# Mutations in an antibody Fv modelled against a Sphingomonas DUF1871 family protein

Target, a DUF1871 family protein from Sphingomonas: MIPKLEAIKHLFLHEWDPIGVVEFPEAADEYDSYALRVFTALHSGATEQDIADYLTWLELDHMGLSVSSGRSEAIACKVIEIHASVPSA

Starting Fv, numbered sequentially along each chain: VH: EVQLEQSGAELMKPGASVKISCKATGYTFKINVIEWIKQRPGHSLEWIGEINAFLNLTYYNEKVKGKVTFTADASSNTAYMQLSSLTSEDSAVYYCARDSGLTDYWGQGTTLTVSS VL: DIELTQSPATLSVTPGDSVSLSCRASQSVRHRLHWYQQKSHESPRLLIKYASTLVSGIPSRFSGSGSGTDFTLSINSVETEDFGVYFCQQDKPIRITFGGGTKLDIK

Computed backbone of the complex, before any changes:
């Protein structure tokens, strides 16, 4: 278990959740691969803007959703807060 | 229309290196996340790996570690895959595809033939 | 790795027949299972995403079902343009894997 990665997974499922799967326990890992990519990128120096751009692309192109009204930016900010305050190991 | 245009067919000798390009063509389309896929004749599709230009990340299939290198050039909207130390096992069609889990934009494929 | 097993390997049918193609995953991929069609000398074309969502522009005779480990692609009233190879693909982990394919041949 990696606390920082688990915090990002939790954030994506409970606060980001762009396709609305949080109420379905069998879907709890829906965003885990995106969380892992973001977690890895933080250790390679990804910025808040890099993360926001990736999440926006995931919503618009990958998931085919309509416009996100600032959600990607808000989630990216919280990712940076997690990165600063939660240990990797 | 969004298209991925790959470089042309290659005929190479064992031990050589080759670089295959994948250029996004179309208005406003950017290379963002690209999957690379190999298909040998008579075989299924095999994932080689992924380059994520948003996060500056690469992921490689363990089977190709040390053989394959991905790069991308945002200014030319082009992704590249370099294969080194070519053998006959590398003879295949190589595809690039825009990743989404929704890989609905595939390049036309690049045929690589490695023969002595 | 998550292995995808497709069956049958080959299916011979007459235009107008309805068919079902199977894909079984070695562990649950939930709904992260996608279907592609590949015709001879062409790149794959995405038909179905997330097990059951028909991609825009794909004819409605194609449908997908299943979740977890067992998935089915159905073609209602096969047309001559449908012959080719069909692959399933999963992307639940970062490492993508493909099934071995089912070849749909004319009888």
């Amino acid at each position: 278990m990696i606390p920082k990665l688990e915090a990002i997974k939790h954030l994506f499922l409970h606060e980001w959740d762009p396709i609305g799967v949080v109420e379905f326990p069998e879907a709890a890992d829906e965003y885990d691969s995106y969380a892992l990519r973001v977690f890895t990128a933080l250790h390679s120096g990804a910025t808040e803007q890099d993360i926001a751009d990736y999440l926006t692309w995931l919503e618009l192109d990958h998931m085919g959703l309509s416009v996100s009204s600032g959600r990607s930016e808000a989630i990216a900010c919280k990712v940076i807060e997690i990165h600063a305050s939660v240990p990797s190991a | 229309e969004v298209q991925l245009e790959q470089s042309g067919a290659e005929l190479m000798k064992p031990g050589a290196s080759v670089k295959i390009s994948c250029k996004a063509t179309g208005y406003t389309f950017k290379i963002n996340v690209i999957e690379w896929i190999k298909q040998r004749p008579g075989h299924s599709l095999e994932w080689i790996g992924e380059i994520n230009a948003f996060l500056n990340l690469t992921y490689y299939n363990e089977k190709v570690k040390g053989k394959v290198t991905f790069t991308a050039d945002a200014s030319s909207n082009t992704a590249y895959m370099q294969l080194s130390s070519l053998t006959s096992e590398d003879s295949a069609v190589y595809y690039c595809a825009r990743d989404s889990g929704l890989t609905d934009y595939w390049g036309q494929g690049t045929t690589l033939t490695v023969s002595s | 790795d998550i292995e995808l097993t497709q069956s049958p390997a080959t299916l011979s049918v007459t235009p107008g027949d309805s068919v079902s193609l199977s894909c079984r995953a070695s562990q649950s991929v939930r709904h992260r299972l996608h279907w592609y069609q590949q015709k001879s000398h062409e790149s794959p074309r995405l038909l179905i995403k997330y097990a059951s969502t028909l991609v825009s522009g794909i004819p409605s005779r194609f449908s997908g079902s299943g979740s977890g480990t067992d998935f089915t692609l159905s073609i209602n009233s096969v047309e001559t343009e449908d012959f080719g190879v069909y692959f399933c693909q999963q992307d639940k982990p970062i490492r993508i894997t493909f099934g071995g394919g089912t070849k749909l041949d004319i009888k």

All structures and effects on binding are computed predictions, not experimental measurements.

## Trial 1: VH I31K

Next to the starting design, the VH I31K variant is predicted to bind better. In CDR-H1, I31 has no stable target contact, and the lysine only grazes target W57. Nearby VH F29, however, now lies against target W57, L60 and D61, while VH Y59 stops packing against target R37. The benefit may therefore come indirectly, from a repositioned loop. This variant becomes the parent.

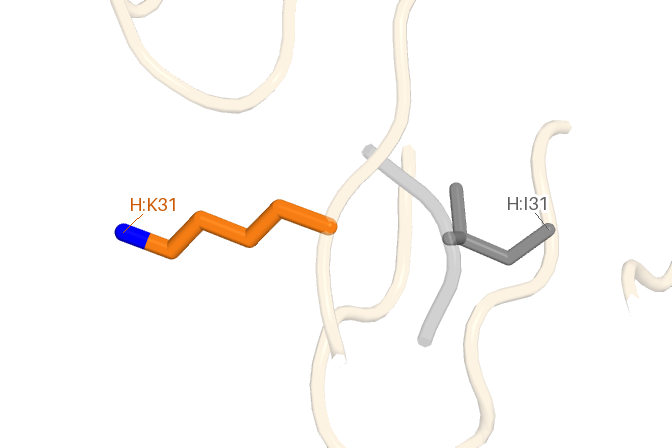
VH I31K, with the old side chain in gray and the new one in orange; target residues, blue in the close-ups, are too distant to appear here. Here and below, any dashes link polar atoms that lie close in one sampled model; a bond that most other predictions lack is treated as absent in the text.

## Trial 2: VH V33I and VH L102A

The prediction for VH V33I with L102A is that binding deteriorates sharply. In CDR-H1, the larger isoleucine keeps the valine's contact with target W57 and adds target Y54. In CDR-H3, alanine gives up the leucine's contact with target H62. VH D99 also loses H62, and VH L55 loses target I51. Either a loosened CDR-H3 or crowding at position 33 could be responsible.

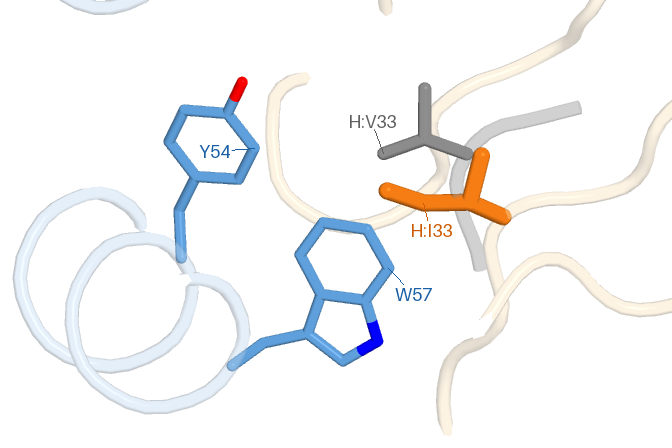
VH V33I with target Y54 and W57.

## Trial 3: VH L57Q and VL R30H

After VH L57Q and VL R30H, predicted binding is reduced. In CDR-H2, glutamine still touches target T40 and A41 but replaces the leucine's packing against target R37 with a hydrogen bond to its backbone. In CDR-L1, histidine rests against target A27 and lacks the arginine's salt bridge to target D29 and hydrogen bond to the target P25 backbone. Losing a positive charge beside an acidic patch is a plausible cost.

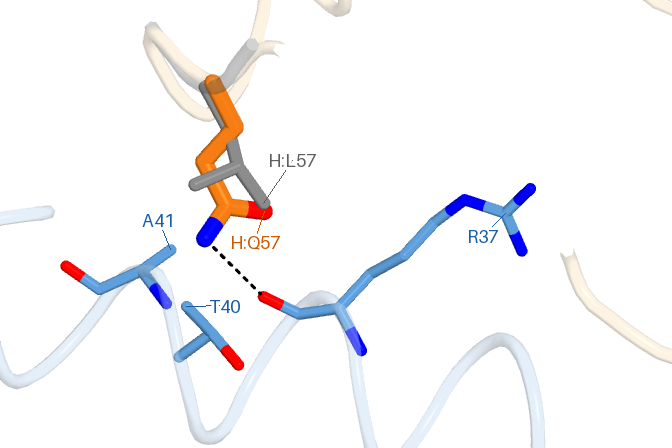
VH L57Q with target R37, T40 and A41.

## Trial 4: VH L57F and VH D99K

Compared with the parent, the VH L57F and D99K variant is expected to bind less well. Of the leucine's partners, target R37, T40 and A41, phenylalanine keeps only T40, suggesting that a rigid ring fits this helical surface poorly. In CDR-H3, lysine preserves the aspartate's contact with target H62 and adds a backbone hydrogen bond, but VH L102 loses H62. The charge reversal may also contribute.

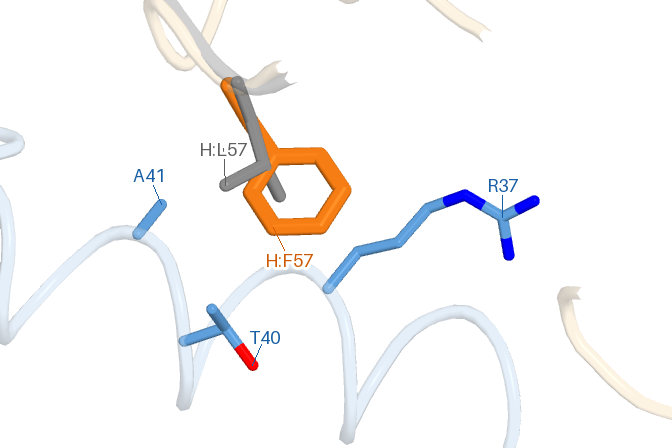
VH L57F with target R37, T40 and A41.

## Trial 5: VH L57I and VL R32H

For VH L57I with VL R32H, modelled binding improves. Isoleucine retains the packing against target R37, T40 and A41, consistent with a site suited to a medium-sized aliphatic side chain. In CDR-L1, histidine gives up the arginine's hydrogen bond to the target E30 backbone and only brushes target D29 and E30. Elsewhere, VH Y27 gains a hydrogen bond to target W57, and VH Y59 settles against target T40. Neither mutation can be credited alone, and both enter the new parent.

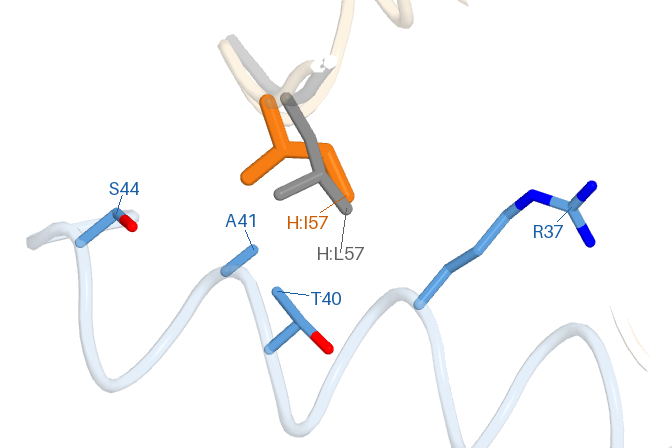
VH L57I with target R37, T40, A41 and S44.

## Trial 6: VL R30I and VL I94R

Predicted binding after VL R30I and I94R is greatly reduced. Isoleucine at position 30 cannot form the salt bridge to target D29 and barely reaches target E26. In CDR-L3, I94 lies against target L36 and R37, whereas arginine finds no stable partner, perhaps because R37 repels it. The pair appears to put a nonpolar group where charge is useful, and a charge where nonpolar packing is useful.

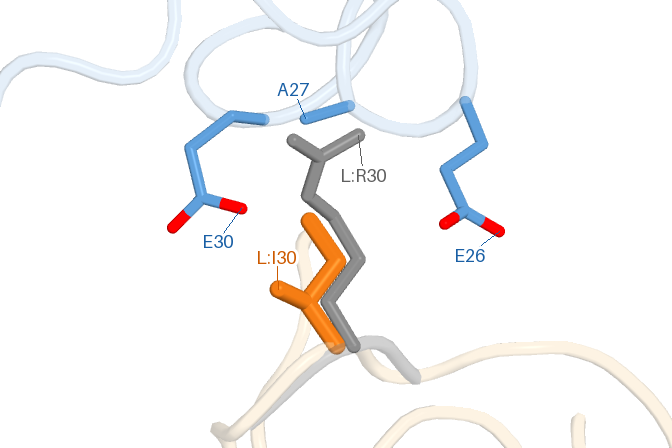
VL R30I with target E26, A27 and E30, the old binder superimposed on the new pose.

## Trial 7: VH Y27V and VH F54W

Relative to the parent, the VH Y27V and F54W variant is predicted to bind far worse. It yields no reliable pose, so its contacts cannot be described. Valine lacks the hydrogen-bonding group that links Y27 in CDR-H1 to target W57. In CDR-H2, F54 sits against target D53, Y54 and W57, where tryptophan may be too bulky.

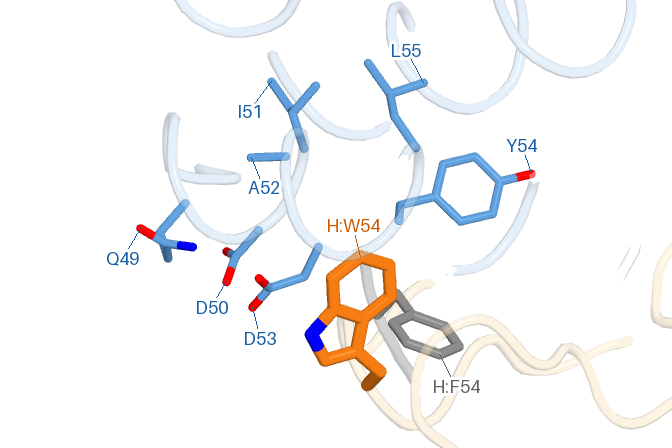
VH F54W with target residues including D53 and Y54, the variant superimposed on the parent's pose.

## Trial 8: VH N52W and VH D99H

With VH N52W and D99H, the computed result is a steep decline in binding. No dependable complex emerges. In the parent, N52 of CDR-H2 lightly touches target R37 and Y54, while D99 contacts target W57 and hydrogen-bonds to target H62. A large indole at position 52 might obstruct docking, and histidine might disturb the H62 bond, but these effects cannot be separated.

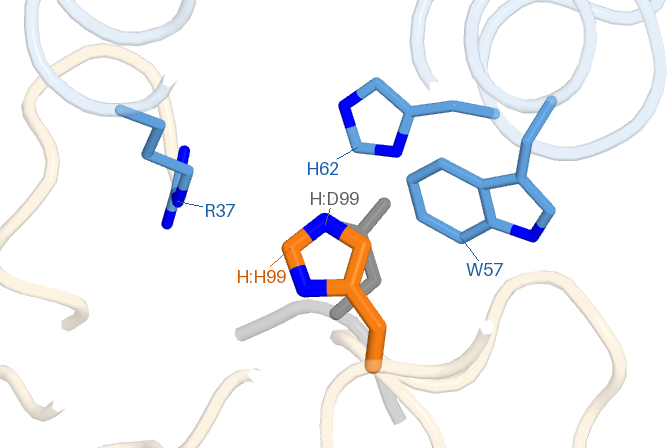
VH D99H with target R37, W57 and H62.

## Trial 9: VH Y27S and VH F29Y

After VH Y27S and F29Y, expected binding is essentially unchanged. Serine loses the hydrogen bond to target W57 and only skims target D61. Tyrosine at position 29 keeps the phenylalanine's packing against target W57 and L60 and extends it to D61. Either the changes offset each other or the Y27 bond matters little. The parent is retained.

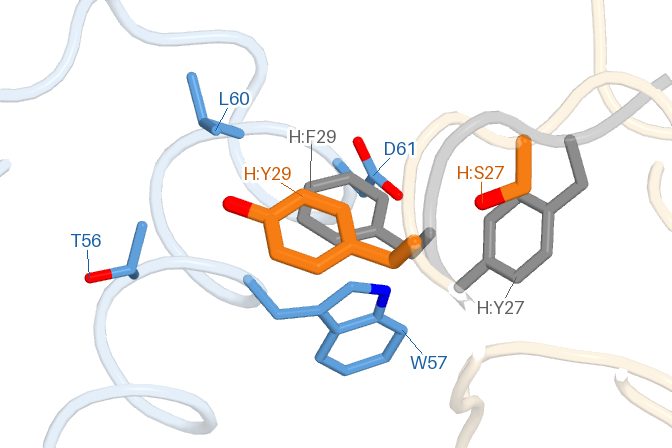
VH F29Y and Y27S with target T56, W57, L60 and D61.

## Trial 10: VH Y27F and VL I94E

Next to the parent, the VH Y27F and VL I94E variant binds much worse in the model. Without its hydroxyl, residue 27 loses target W57. Glutamate still touches target L36 but trades the isoleucine's packing against target R37 for a backbone hydrogen bond, with no salt bridge. VH F29 also leaves target W57 and L60, and VH Y59 loses its hydrogen bond to target T40, although CDR-L1 gains bonds to target E30. Since trial 9 tolerates losing the Y27 bond, a charge at VL 94 is the likelier cause.

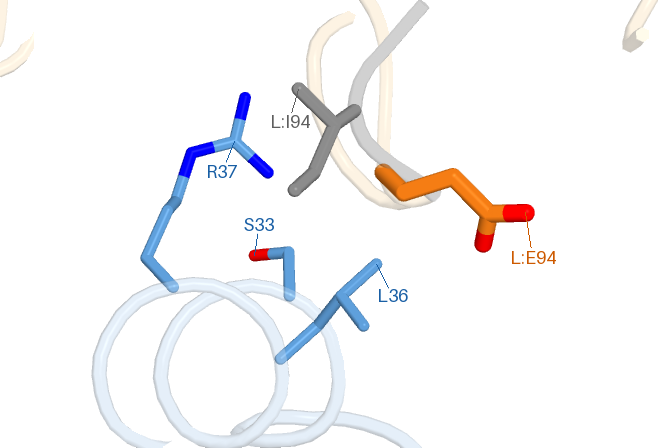
VL I94E with target S33, L36 and R37.

## Trial 11: VH L55F and VL K92R

The prediction for VH L55F with VL K92R is that binding deteriorates markedly. L55 in CDR-H2 nestles among target R37, V38, A41, I51 and Y54. Phenylalanine loses R37 and V38 and shifts toward target A46 and D50, while VH I57 also loses R37. In CDR-L3, arginine preserves the lysine's salt bridge to target D29. This points to a poorly fitting ring at VH 55, although the mutation is not isolated.

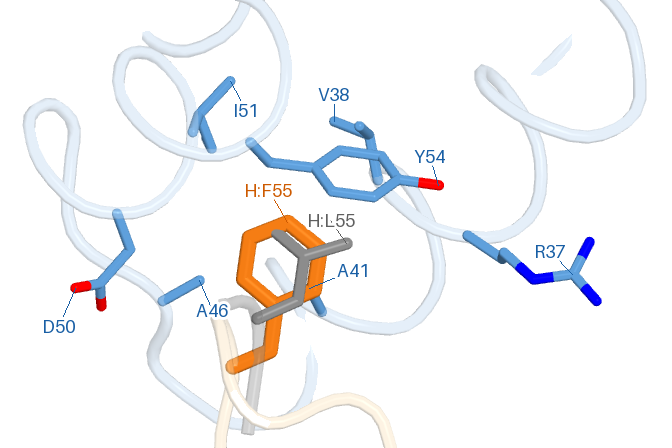
VH L55F with target R37, V38, A41, A46, D50, I51 and Y54.

## Trial 12: VH L55A

Modelled binding after VH L55A is severely reduced. This single mutation leaves the Fv without a credible docked position. A methyl group presumably cannot fill the largely hydrophobic pocket around target V38, A41, I51 and Y54, which suggests that the leucine is an anchor.

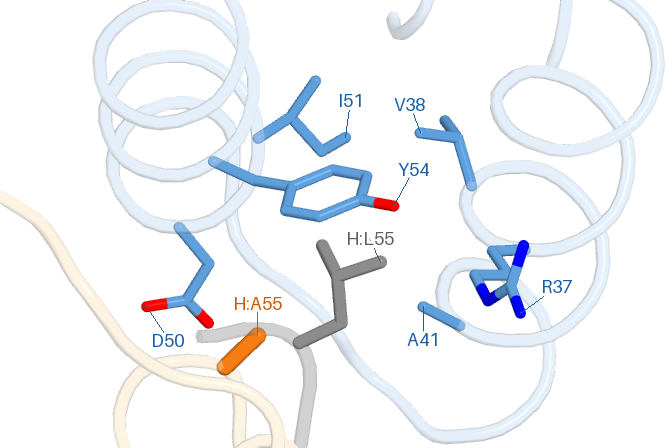
VH L55A with target R37, V38, A41, D50, I51 and Y54, the variant superimposed on the parent's pose.

## Trial 13: VH N32W and VH L102E

Compared with the parent, the VH N32W and L102E variant is predicted to bind worse. N32 in CDR-H1 has only a marginal contact with target W57, as does L102 with target H62, and neither replacement engages the target consistently. VH K31 gains a salt bridge to target D50, and VH G101 forms a backbone hydrogen bond with target D61. These contacts do not explain the decline.

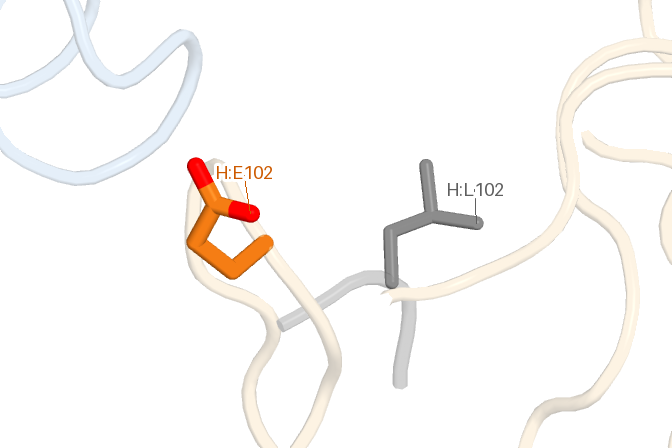
VH L102E, the old binder superimposed on the new pose, with no target residue near enough to draw.

## Trial 14: VH F54V

For VH F54V, computed binding falls sharply. Valine still touches target Y54 and W57 but no longer reaches target D53. VH L55 also loses target I51, and VH F29 loses target W57 and L60. Valine seems too small to cover this stretch of helix and keep the neighbouring leucine fully seated.

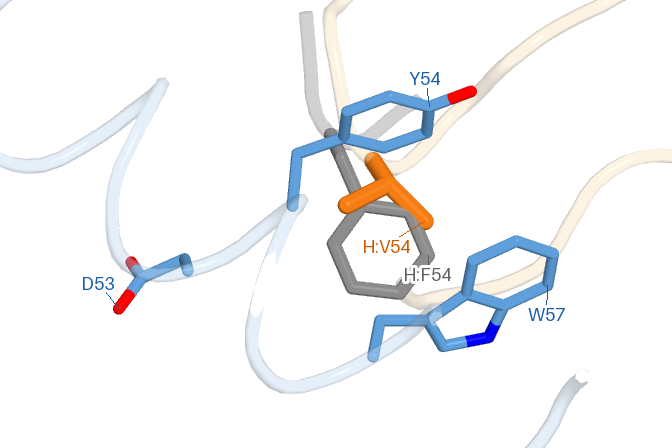
VH F54V with target D53, Y54 and W57.

## Trial 15: VH F29H and VH D99N

After VH F29H and D99N, predicted binding stays about the same. Histidine keeps target W57 but loses target L60. Asparagine gives up the hydrogen bond to target H62 and only grazes target R37 and W57. Meanwhile, VH Y27, R98 and S100 close in on W57 and may compensate. The parent is retained.

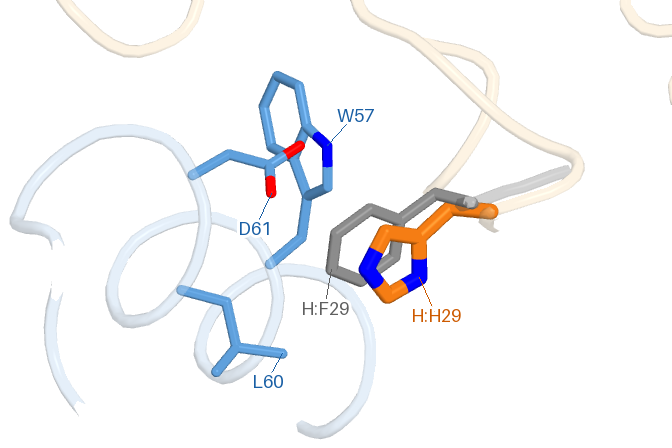
VH F29H with target W57, L60 and D61.

## Trial 16: VH L55I

Relative to the parent, the VH L55I variant is expected to bind far worse. Isoleucine keeps target R37, A41, I51 and Y54 but exchanges target V38 for D50. Because the two side chains have the same size and similar hydrophobicity, shape is the likely difference: branching nearer the backbone may keep isoleucine from reaching V38.

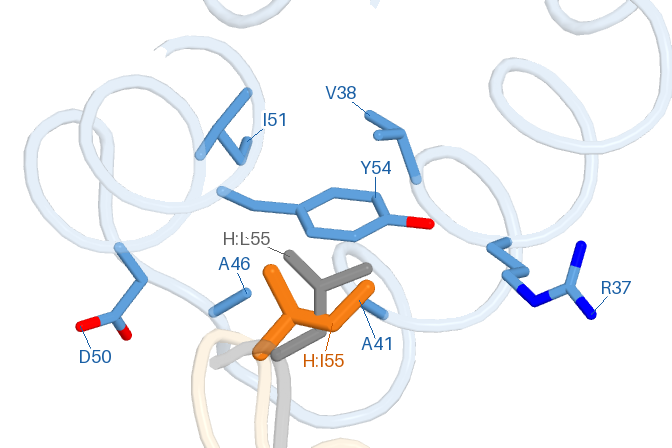
VH L55I with target R37, V38, A41, A46, D50, I51 and Y54.

## Trial 17: VH F54I and VH D99E

With VH F54I and D99E, predicted binding improves. Unlike valine, isoleucine preserves the phenylalanine's contacts with target D53, Y54 and W57, suggesting that reach matters more here than aromaticity. Glutamate keeps the hydrogen bond to target H62 but leaves W57. CDR-H1 also rearranges: VH K30 forms a salt bridge with target D61 and VH N32 hydrogen-bonds to W57, while VH Y27 and F29 lose their contacts with W57. The gain cannot be assigned to either mutation alone, and both are kept.

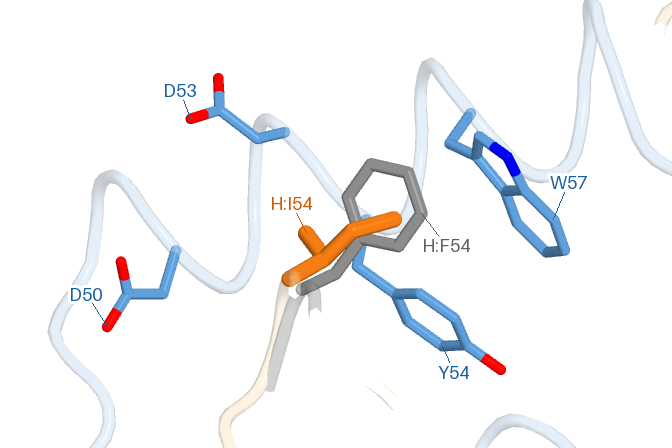
VH F54I with target D50, D53, Y54 and W57.

## Final design and target preferences

The best design comes from trial 17 and carries VH I31K, F54I, L57I and D99E together with VL R32H. Its interface is modelled with confidence, and it is predicted to bind far better than the starting Fv.

Final sequence: VH: EVQLEQSGAELMKPGASVKISCKATGYTFKKNVIEWIKQRPGHSLEWIGEINAILNITYYNEKVKGKVTFTADASSNTAYMQLSSLTSEDSAVYYCARESGLTDYWGQGTTLTVSS VL: DIELTQSPATLSVTPGDSVSLSCRASQSVRHHLHWYQQKSHESPRLLIKYASTLVSGIPSRFSGSGSGTDFTLSINSVETEDFGVYFCQQDKPIRITFGGGTKLDIK

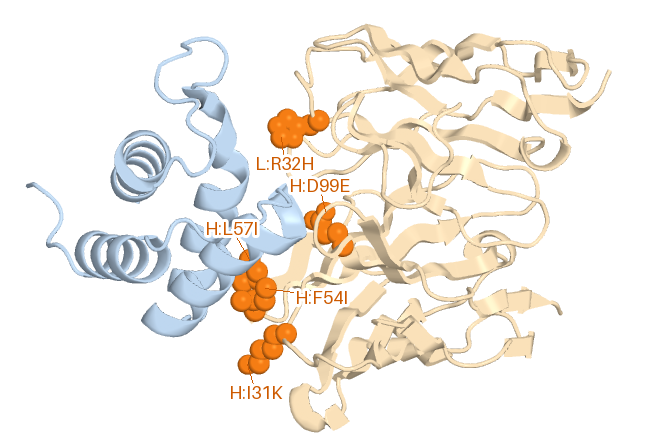
The final complex, with the target in pale blue, the binder in pale orange and side chains that differ from the start as orange spheres.

The predictions favor a closely fitted hydrophobic CDR-H2. VH 55 calls specifically for leucine, in the pocket formed by target R37, V38, A41, I51 and Y54. VH 54 accepts isoleucine or phenylalanine against target D53, Y54 and W57, and VH 57 suits isoleucine or leucine against target R37, T40 and A41. VL I94 extends this nonpolar surface to target L36.

Around this core, the favored design has complementary charges: VL R30 and K92 at the acidic patch of target D29 and E30, VH E50 at target R37, and VH K30 at target D61. VH N32, Y59 and E99 supply hydrogen bonds to target W57, T40 and H62, respectively. VH 27 and 29 appear more flexible in their requirements.

The clearest mutations to avoid, each isolated in the modelling, are alanine or isoleucine at VH 55 and valine at VH 54. Paired mutations argue less firmly against phenylalanine at VH 55 or 57, glutamine at VH 57, tryptophan at VH 52 or 54, a charge at VL 94, and loss of the arginine at VL 30.